# Shaping a nanobody against a DUF1499 protein

The target is a DUF1499 domain-containing protein from Candidatus Scalindua sp., and the sequence used here may cover just one domain. The site is mostly a face of beta strands, bordered by helix and loops, where aromatic and aliphatic side chains lie alongside polar and positively charged ones.

Target sequence: MAINRRLVRSCCGRKNFFFETEKPIRKFQLPILERAGYTAPKNFYVAGIFYVRGHDVIATSSYGTTRISVHCHGADCENKLNEFEKVLEEAINTDKHPDSK

Starting nanobody: QVQLQESGGGLVQAGGSLRLSCAASGSISDLDPLTWYRQAPGKQREWVATMFPGGILKYASSVEGRFTLSRDNAKNTVYLQMNSLKPEDTAVYYCNLHDDDGDYWGQGTQVTVSS

Predicted structure:
Amino acid sequence: MAINRRLVRSCCGRKNFFFETEKPIRKFQLPILERAGYTAPKNFYVAGIFYVRGHDVIATSSYGTTRISVHCHGADCENKLNEFEKVLEEAINTDKHPDSK
Amino acid sequence: QVQLQESGGGLVQAGGSLRLSCAASGSISDLDPLTWYRQAPGKQREWVATMFPGGILKYASSVEGRFTLSRDNAKNTVYLQMNSLKPEDTAVYYCNLHDDDGDYWGQGTQVTVSS
Repeated sequence: MAINRRLVRSCCGRKNFFFETEKPIRKFQLPILERAGYTAPKNFYVAGIFYVRGHDVIATSSYGTTRISVHCHGADCENKLNEFEKVLEEAINTDKHPDSK
Repeated sequence: QVQLQESGGGLVQAGGSLRLSCAASGSISDLDPLTWYRQAPGKQREWVATMFPGGILKYASSVEGRFTLSRDNAKNTVYLQMNSLKPEDTAVYYCNLHDDDGDYWGQGTQVTVSS
């Protein structure tokens, strides 16, 4: 699965992108992002807002959609965005699976 | 440290307008979400609206179309323009800034909408 990255704005050392996914981000996938260091405050979660931040990356969207606004601040954003993309891809490809013994 | 101070609350007739201000004593990064909450007597605190980085604005369904967020970077201030006010909008309104170091809250400003 590929995440399509589109630059929306680049100004003053700040970059903003749309990350377009093939599957929507869903609430039960959030722990994958949290384990990778992207914090999701509860107040936004209960409001239905996908919002995470960590490693100088901020991502905002609505759960159930496939377009995520991603902003990077600080140094070395290419690597930071690549790492976020990798974690996001893992999250959107993870389903709840009841494992049998 | 950031300290937040709300202002602009008051008593207004139904159908009227108020503009709330959330002013910071330190620099507010446009990278940090700034949120308005409200709490009516005897009720849980309710999310109202958030200004996210990148100019993304989100509103609770109960206020969308009536309330508008804006920002004056030179004054380190975020505004909540509240139009077409209803008695149900009566509450103490709080601004909150969430950054990597924690949550910062203002003291609140009372909005009272009379019928």

Nothing here is measured at the bench: structures and binding outcomes alike are computer predictions. Residues are numbered sequentially along each chain, not by an antibody scheme. Changes always refer to the binder, and each variant is built on the running best and compared with it.

## P33V and I56N

The starting nanobody has no reliable placement on the target, so neither P33 in CDR1 nor I56 in CDR2 has contacts to report. We can flag this pair as probably tighter than the start, and it becomes the running best.

V33 rests against target Y51, while N56 makes no lasting contact. A small hydrophobic side chain suits an aromatic neighbour, and removing proline may relax the loop, but neither change is tested alone.

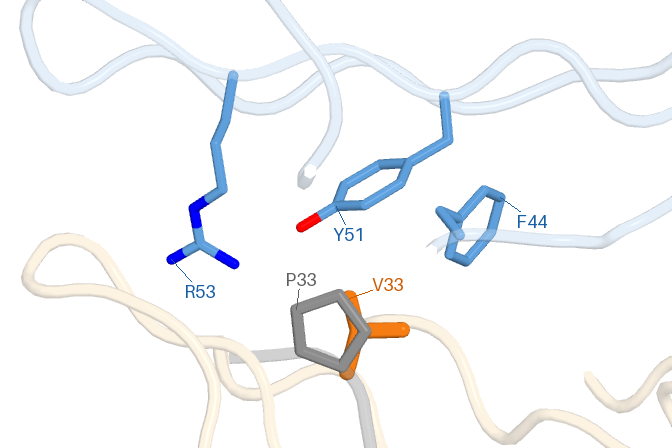
P33V near target F44, Y51 and R53, with the old side chain in gray, the new one in orange and target residues in blue. Here and below, any dashes link polar atoms that lie close in one sampled model; the text goes by what most predictions agree on, which may be fewer bonds.

## T50D and D103E

T50 in CDR2 has no consistent partner, and D103 in CDR3 leans on target P41. This variant is predicted to bind much less strongly than the running best.

It no longer settles into a credible pose. D50 may put a charge too close to a hydrophobic surface, though the longer E103 could also contribute.

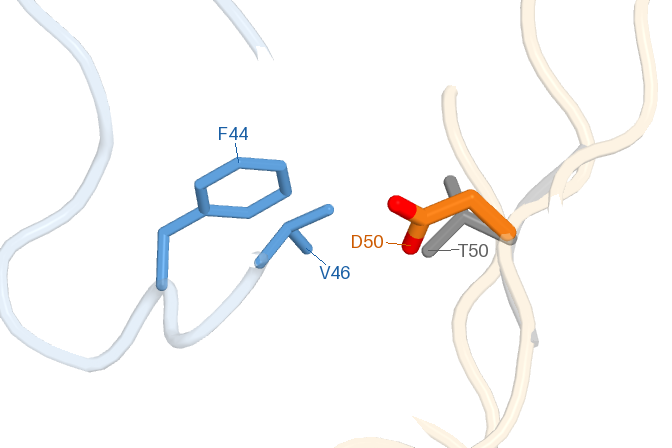
T50D near target F44 and V46, with the variant overlaid on the earlier pose.

## D30G, L31V and T50N

In CDR1, D30 forms a salt bridge with target R14. L31 nestles against target R14, I58 and H73, and its backbone hydrogen-bonds to target R53. T50 has no steady contact. With these three changes, the modelled binder holds the target far less firmly.

No dependable pose remains. Glycine cannot form the salt bridge and valine has less reach than leucine, so CDR1 plausibly loses its footing. The part played by N50 is unknown.

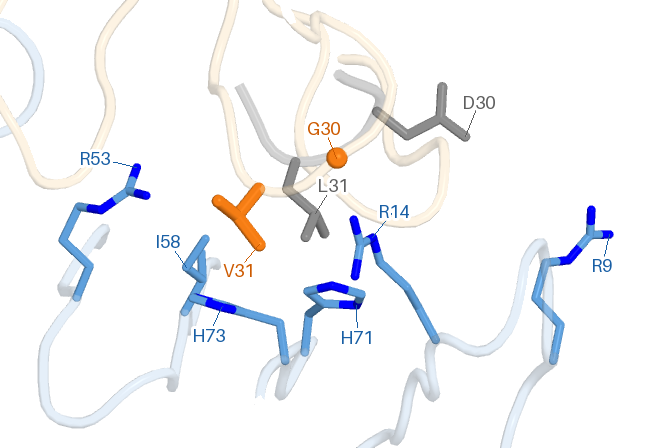
L31V and D30G among target R9, R14, R53, I58, H71 and H73.

## F52R and D99E

F52 in CDR2 fills a largely hydrophobic patch made of target F44, I49, Y51 and T60. D99 in CDR3 only grazes target R53. The prediction flags this variant as much looser than the running best.

Its placement is uncertain. The likely problem is arginine, which brings a charge to a greasy patch on an already positive face.

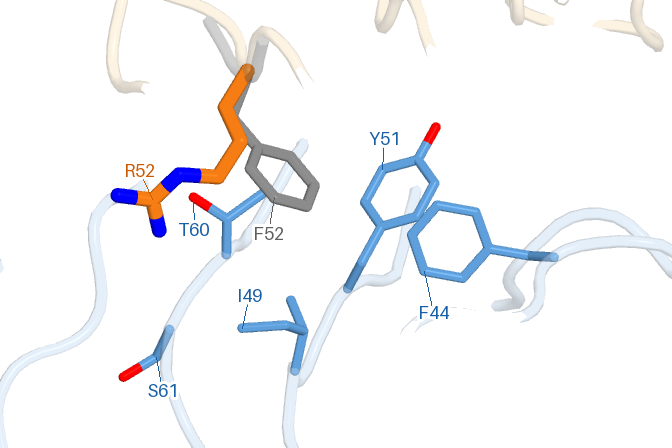
F52R beside target F44, I49, Y51, T60 and S61, with the variant overlaid on the earlier pose.

## F52Y, P53L and D100E

F52 sits in that same patch, and binder P53 lies against target I58 and H71. D100 in CDR3 salt-bridges to target R53 and hydrogen-bonds to target H73, although it is close to the like charge of target D56. Computed binding is far weaker than for the running best.

Again there is no trustworthy pose. Each replacement is larger than the original, so crowding is possible, but the three cannot be separated.

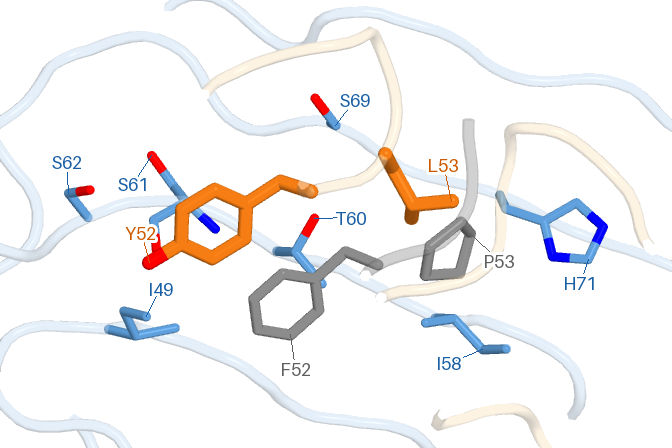
F52Y and P53L near target I49, I58, T60, S61, S62, S69 and H71.

## T50R and F52I

T50 is not steadily engaged, while F52 covers the patch around target I49 and Y51. With both replaced, the binder is expected to grip far less firmly.

The model cannot place it with confidence. Isoleucine keeps the hydrophobic character but changes the shape, and arginine adds bulk and charge nearby. Either could be responsible.

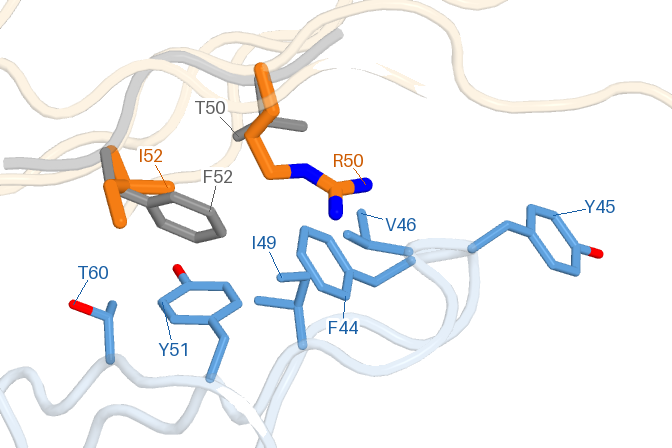
F52I and T50R near target F44, Y45, V46, I49, Y51 and T60, with the variant overlaid on the earlier pose.

## F52L, G54F and D103E

F52 contacts target F44, I49, Y51 and T60, its CDR2 neighbour G54 brushes target H71, and D103 meets target P41. This trio is flagged as probably tighter, and all three changes pass into the new running best.

L52 keeps only target I49, but F54 spreads across target R14, N16 and H71. Binder P53 trades target H71 for T60, and E103 still meets target P41. The new ring plausibly more than repays the packing lost at position 52. Since E103 is tolerated here, D50 looks the likelier cause of the earlier T50D and D103E result.

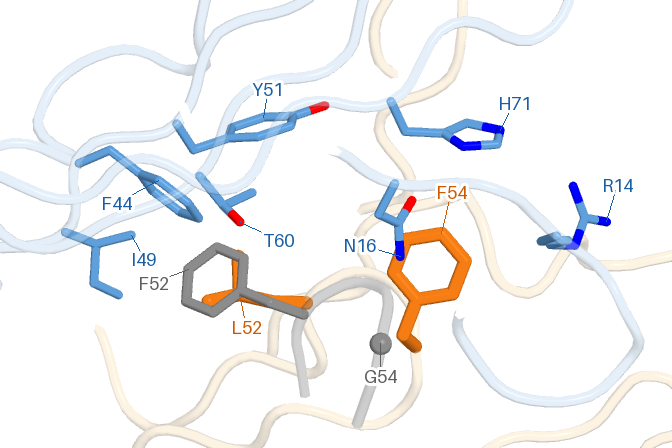
F52L and G54F among target R14, N16, F44, I49, Y51, T60 and H71.

## L31G, D32F and D100R

L31 now lies against target I58, H71 and H73, keeping its backbone bond to target R53. D32 in CDR1 skims that arginine, and D100 pairs with it and hydrogen-bonds to target H73. The variant is predicted to bind much less strongly than the running best.

The pose moves. G31 scarcely reaches target I58, F32 finds no regular partner, and R100 rests on target H73 without the salt bridge. Stripping away leucine while reversing a charge beside target arginines probably accounts for the drop.

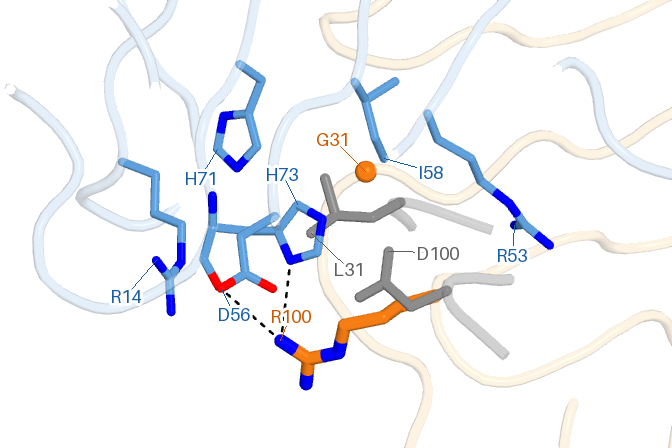
D100R and L31G near target R14, R53, D56, I58, H71 and H73.

## D30G and L31Y

D30 supplies a salt bridge to target R14, and L31 supplies its packing and backbone bond. With these changes, the binder's computed hold is far weaker.

Y31 still reaches target I58, H71 and H73, but the backbone bond disappears and G30 contacts nothing consistently. Binder H98 also loses a hydrogen bond to target Y51. Similar packing apparently cannot make up for the missing polar links.

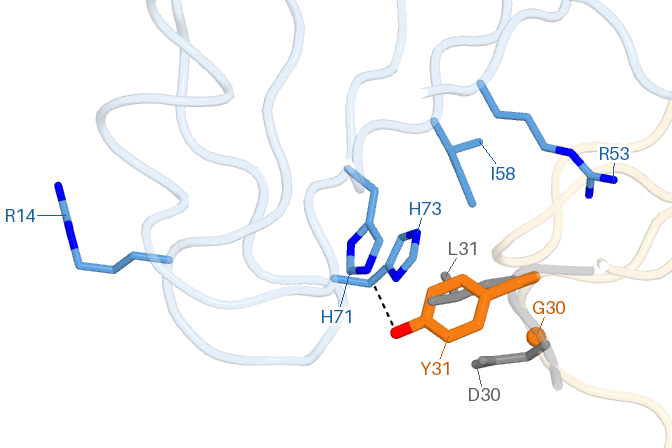
L31Y and D30G near target R14, R53, I58, H71 and H73.

## V33A, H98K and D99N

V33 touches target F44 and Y51. H98 in CDR3 fits against target A40, P41, Y51 and R53, hydrogen-bonding to Y51 and, through its backbone, to R53. D99 is at the edge of that arginine. This set is flagged as probably much looser than the running best.

A33 and N99 keep their predecessors' partners. K98 contacts target P41 and F44 and hydrogen-bonds to target N43, giving up Y51 and R53. A flexible lysine seems a poor substitute for the histidine ring, though the other changes may add to the loss.

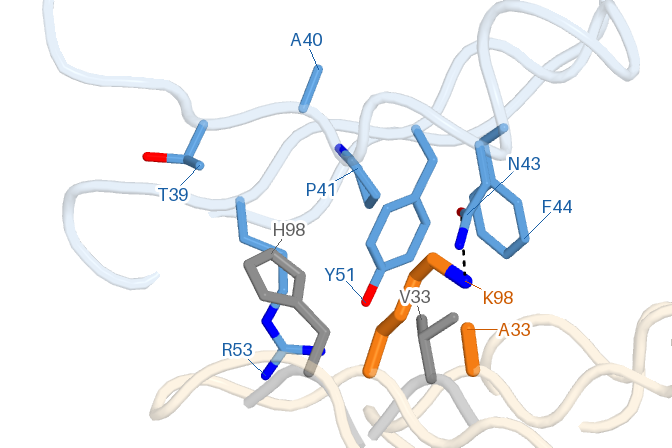
H98K and V33A near target T39, A40, P41, N43, F44, Y51 and R53.

## L31T and H98S

L31 covers target I58, H71 and H73, while H98 spans target A40, P41, Y51 and R53. Predicted binding is weaker than for the running best, though the drop is less severe than the preceding ones.

T31 and S98 preserve the hydrogen bonds. However, T31 loses target H73, S98 loses target A40 and P41, and binder F54 slips off target R14. Keeping the bonds may soften the cost of smaller side chains.

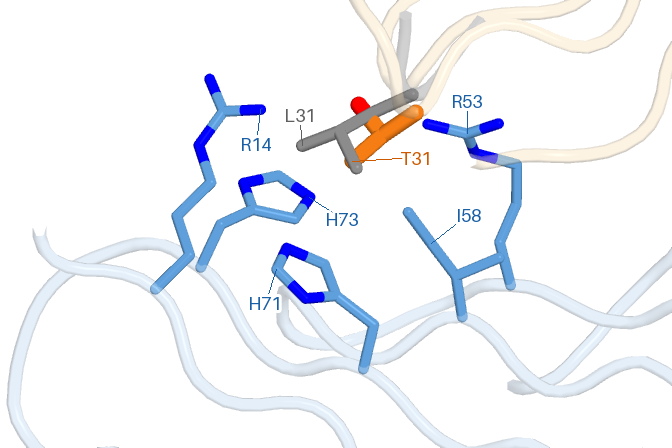
L31T near target R14, R53, I58, H71 and H73.

## P53S and D101F

Binder P53 rests on target T60, and D101 in CDR3 has no stable contact. With this pair, the binder is predicted to hold the target far more firmly, and the variant becomes the running best.

S53 hydrogen-bonds to target T60, while F101 only brushes target R53 and H73. The pose shifts: binder S29 gains a hydrogen bond to target R14, and L31 leaves target R53, I58 and H73 for S10 and N16. Serine offers a hydroxyl and more backbone freedom, which may allow this reseating, but a contribution from F101 cannot be excluded.

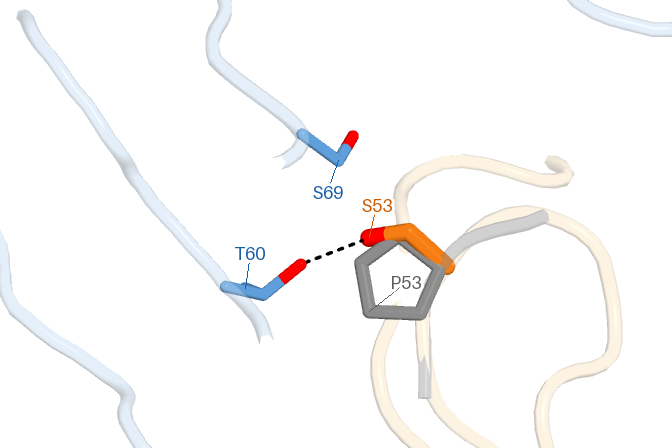
P53S beside target T60 and S69, with the old binder overlaid on the new pose.

## L52F, S53Q and F101E

L52 now lightly touches target I49, S61 and S62. S53 bonds to target T60, and F101 skims target R53 and H73. The forecast flags this variant as much looser than the running best.

F52 gains packing with target I49 and T60, but Q53 loses the hydrogen bond and only grazes its surroundings. E101 has no steady partner, and binder F54 lets go of target V8 and S10. Larger residues may push CDR2 out of its seat.

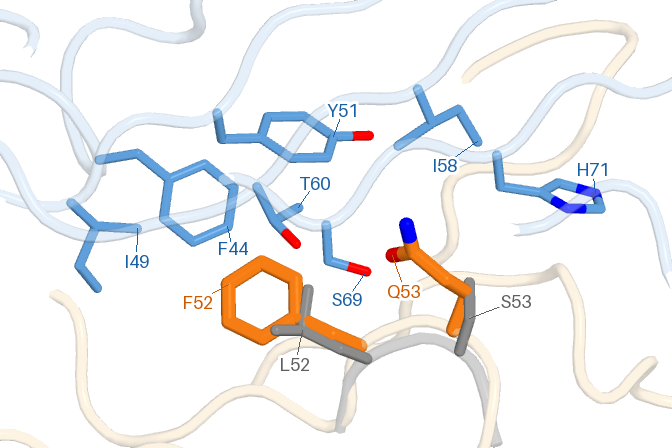
S53Q and L52F near target F44, I49, Y51, I58, T60, S69 and H71, with the old binder overlaid on the new pose.

## S53P and F54L

S53 bonds to target T60, and F54 lies across target V8, R9, S10, N16 and F18. The variant is expected to bind far less strongly than the running best.

P53 touches target T60 without the bond, and L54 hardly reaches target R14 and N16. The pose shifts, and CDR1 regains earlier contacts, including the D30 salt bridge. F101 is still present, which suggests that the newer arrangement depends on S53, F54 or both.

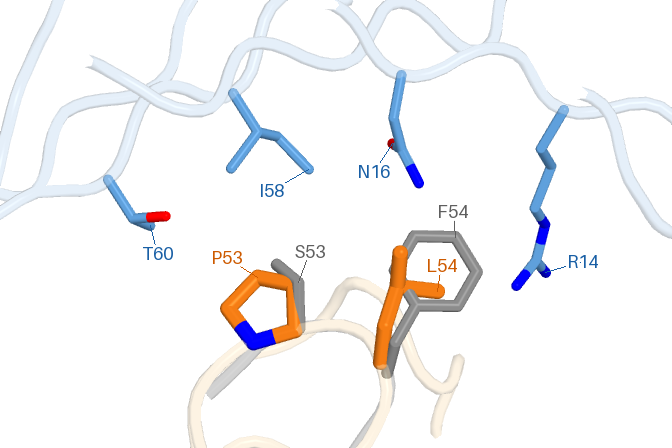
F54L and S53P near target R14, N16, I58 and T60, with the old binder overlaid on the new pose.

## T50R and K58F

In the current pose, T50 and K58 of CDR2 both press against target I49. With these replacements, the modelled hold is far weaker.

No convincing pose emerges, perhaps because two bulky groups crowd the isoleucine. Aspartate, asparagine and arginine at position 50 have all accompanied a lost pose, although always alongside other changes.

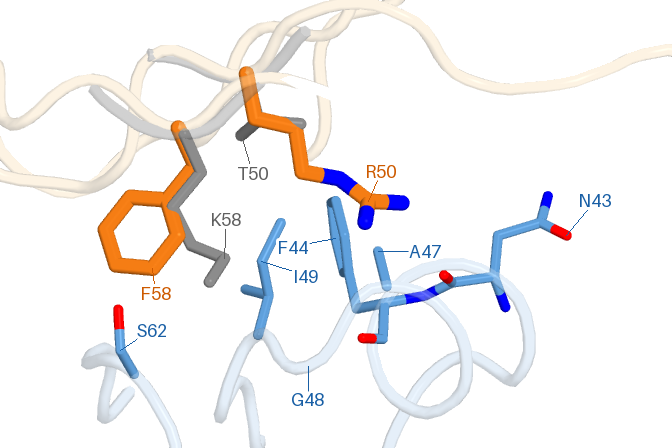
K58F and T50R near target N43, F44, A47, G48, I49 and S62, with the variant overlaid on the earlier pose.

## L31F and D99E

L31 tucks against target S10, R14, N16 and H71, and the backbone of D99 hydrogen-bonds to target R53. This pair is flagged as probably far looser than the running best.

E99 keeps the backbone bond, but F31 has no lasting contact, and binder S29 loses its bond to target R14. The ring probably does not fit where leucine does.

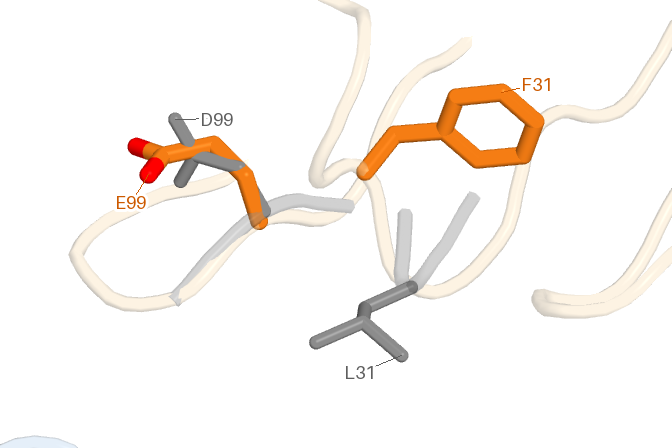
L31F and D99E, with the old binder overlaid on the new pose and no target residue close enough to draw.

## The best design and what this target wants

The best design overall is the P53S and D101F variant, which also carries P33V, I56N, F52L, G54F and D103E. It has a confidently modelled interface and is predicted to bind far better than the start.

Final nanobody: QVQLQESGGGLVQAGGSLRLSCAASGSISDLDVLTWYRQAPGKQREWVATMLSFGNLKYASSVEGRFTLSRDNAKNTVYLQMNSLKPEDTAVYYCNLHDDFGEYWGQGTQVTVSS

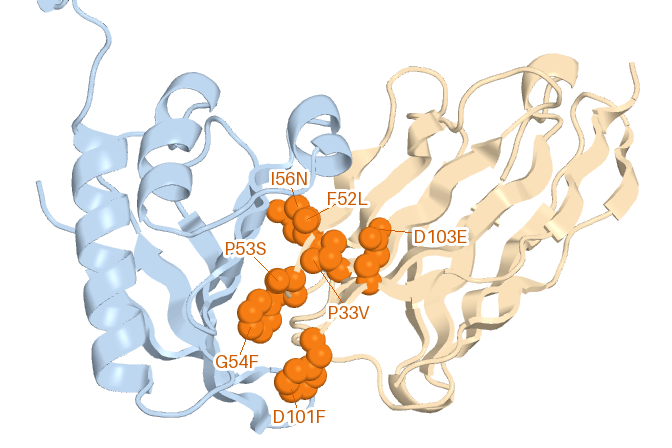
The final complex, with the target in pale blue, the binder in pale orange and side chains that differ from the start as orange spheres.

Along the target's strands, the predictions favor an aromatic ring at binder position 54, lying across target V8 to S10, N16 and F18, and a small hydrogen-bonding residue at 53 for target T60. In CDR1 they favor leucine at 31, since every variant with a smaller or larger residue there fares worse. Beside it, S29 bonds to target R14 and D30 to the backbone of target C11.

Around target F44, I49 and Y51, the favored side chains are compact ones such as V33 and T50, along with the H98 ring and K58. Framework Y37 and W47 add packing against target N43, and A47 and I49, respectively. In CDR3, the predictions favor aspartate at 100, which salt-bridges to target R14 and hydrogen-bonds to target H71, while the backbones of D99 and D100 engage target R53.

They disfavor charge or bulk at 50, arginine at 52, large residues at 53, glycine at 30 and charge reversal at 100. Because every variant combines changes, these preferences are inferences about single positions.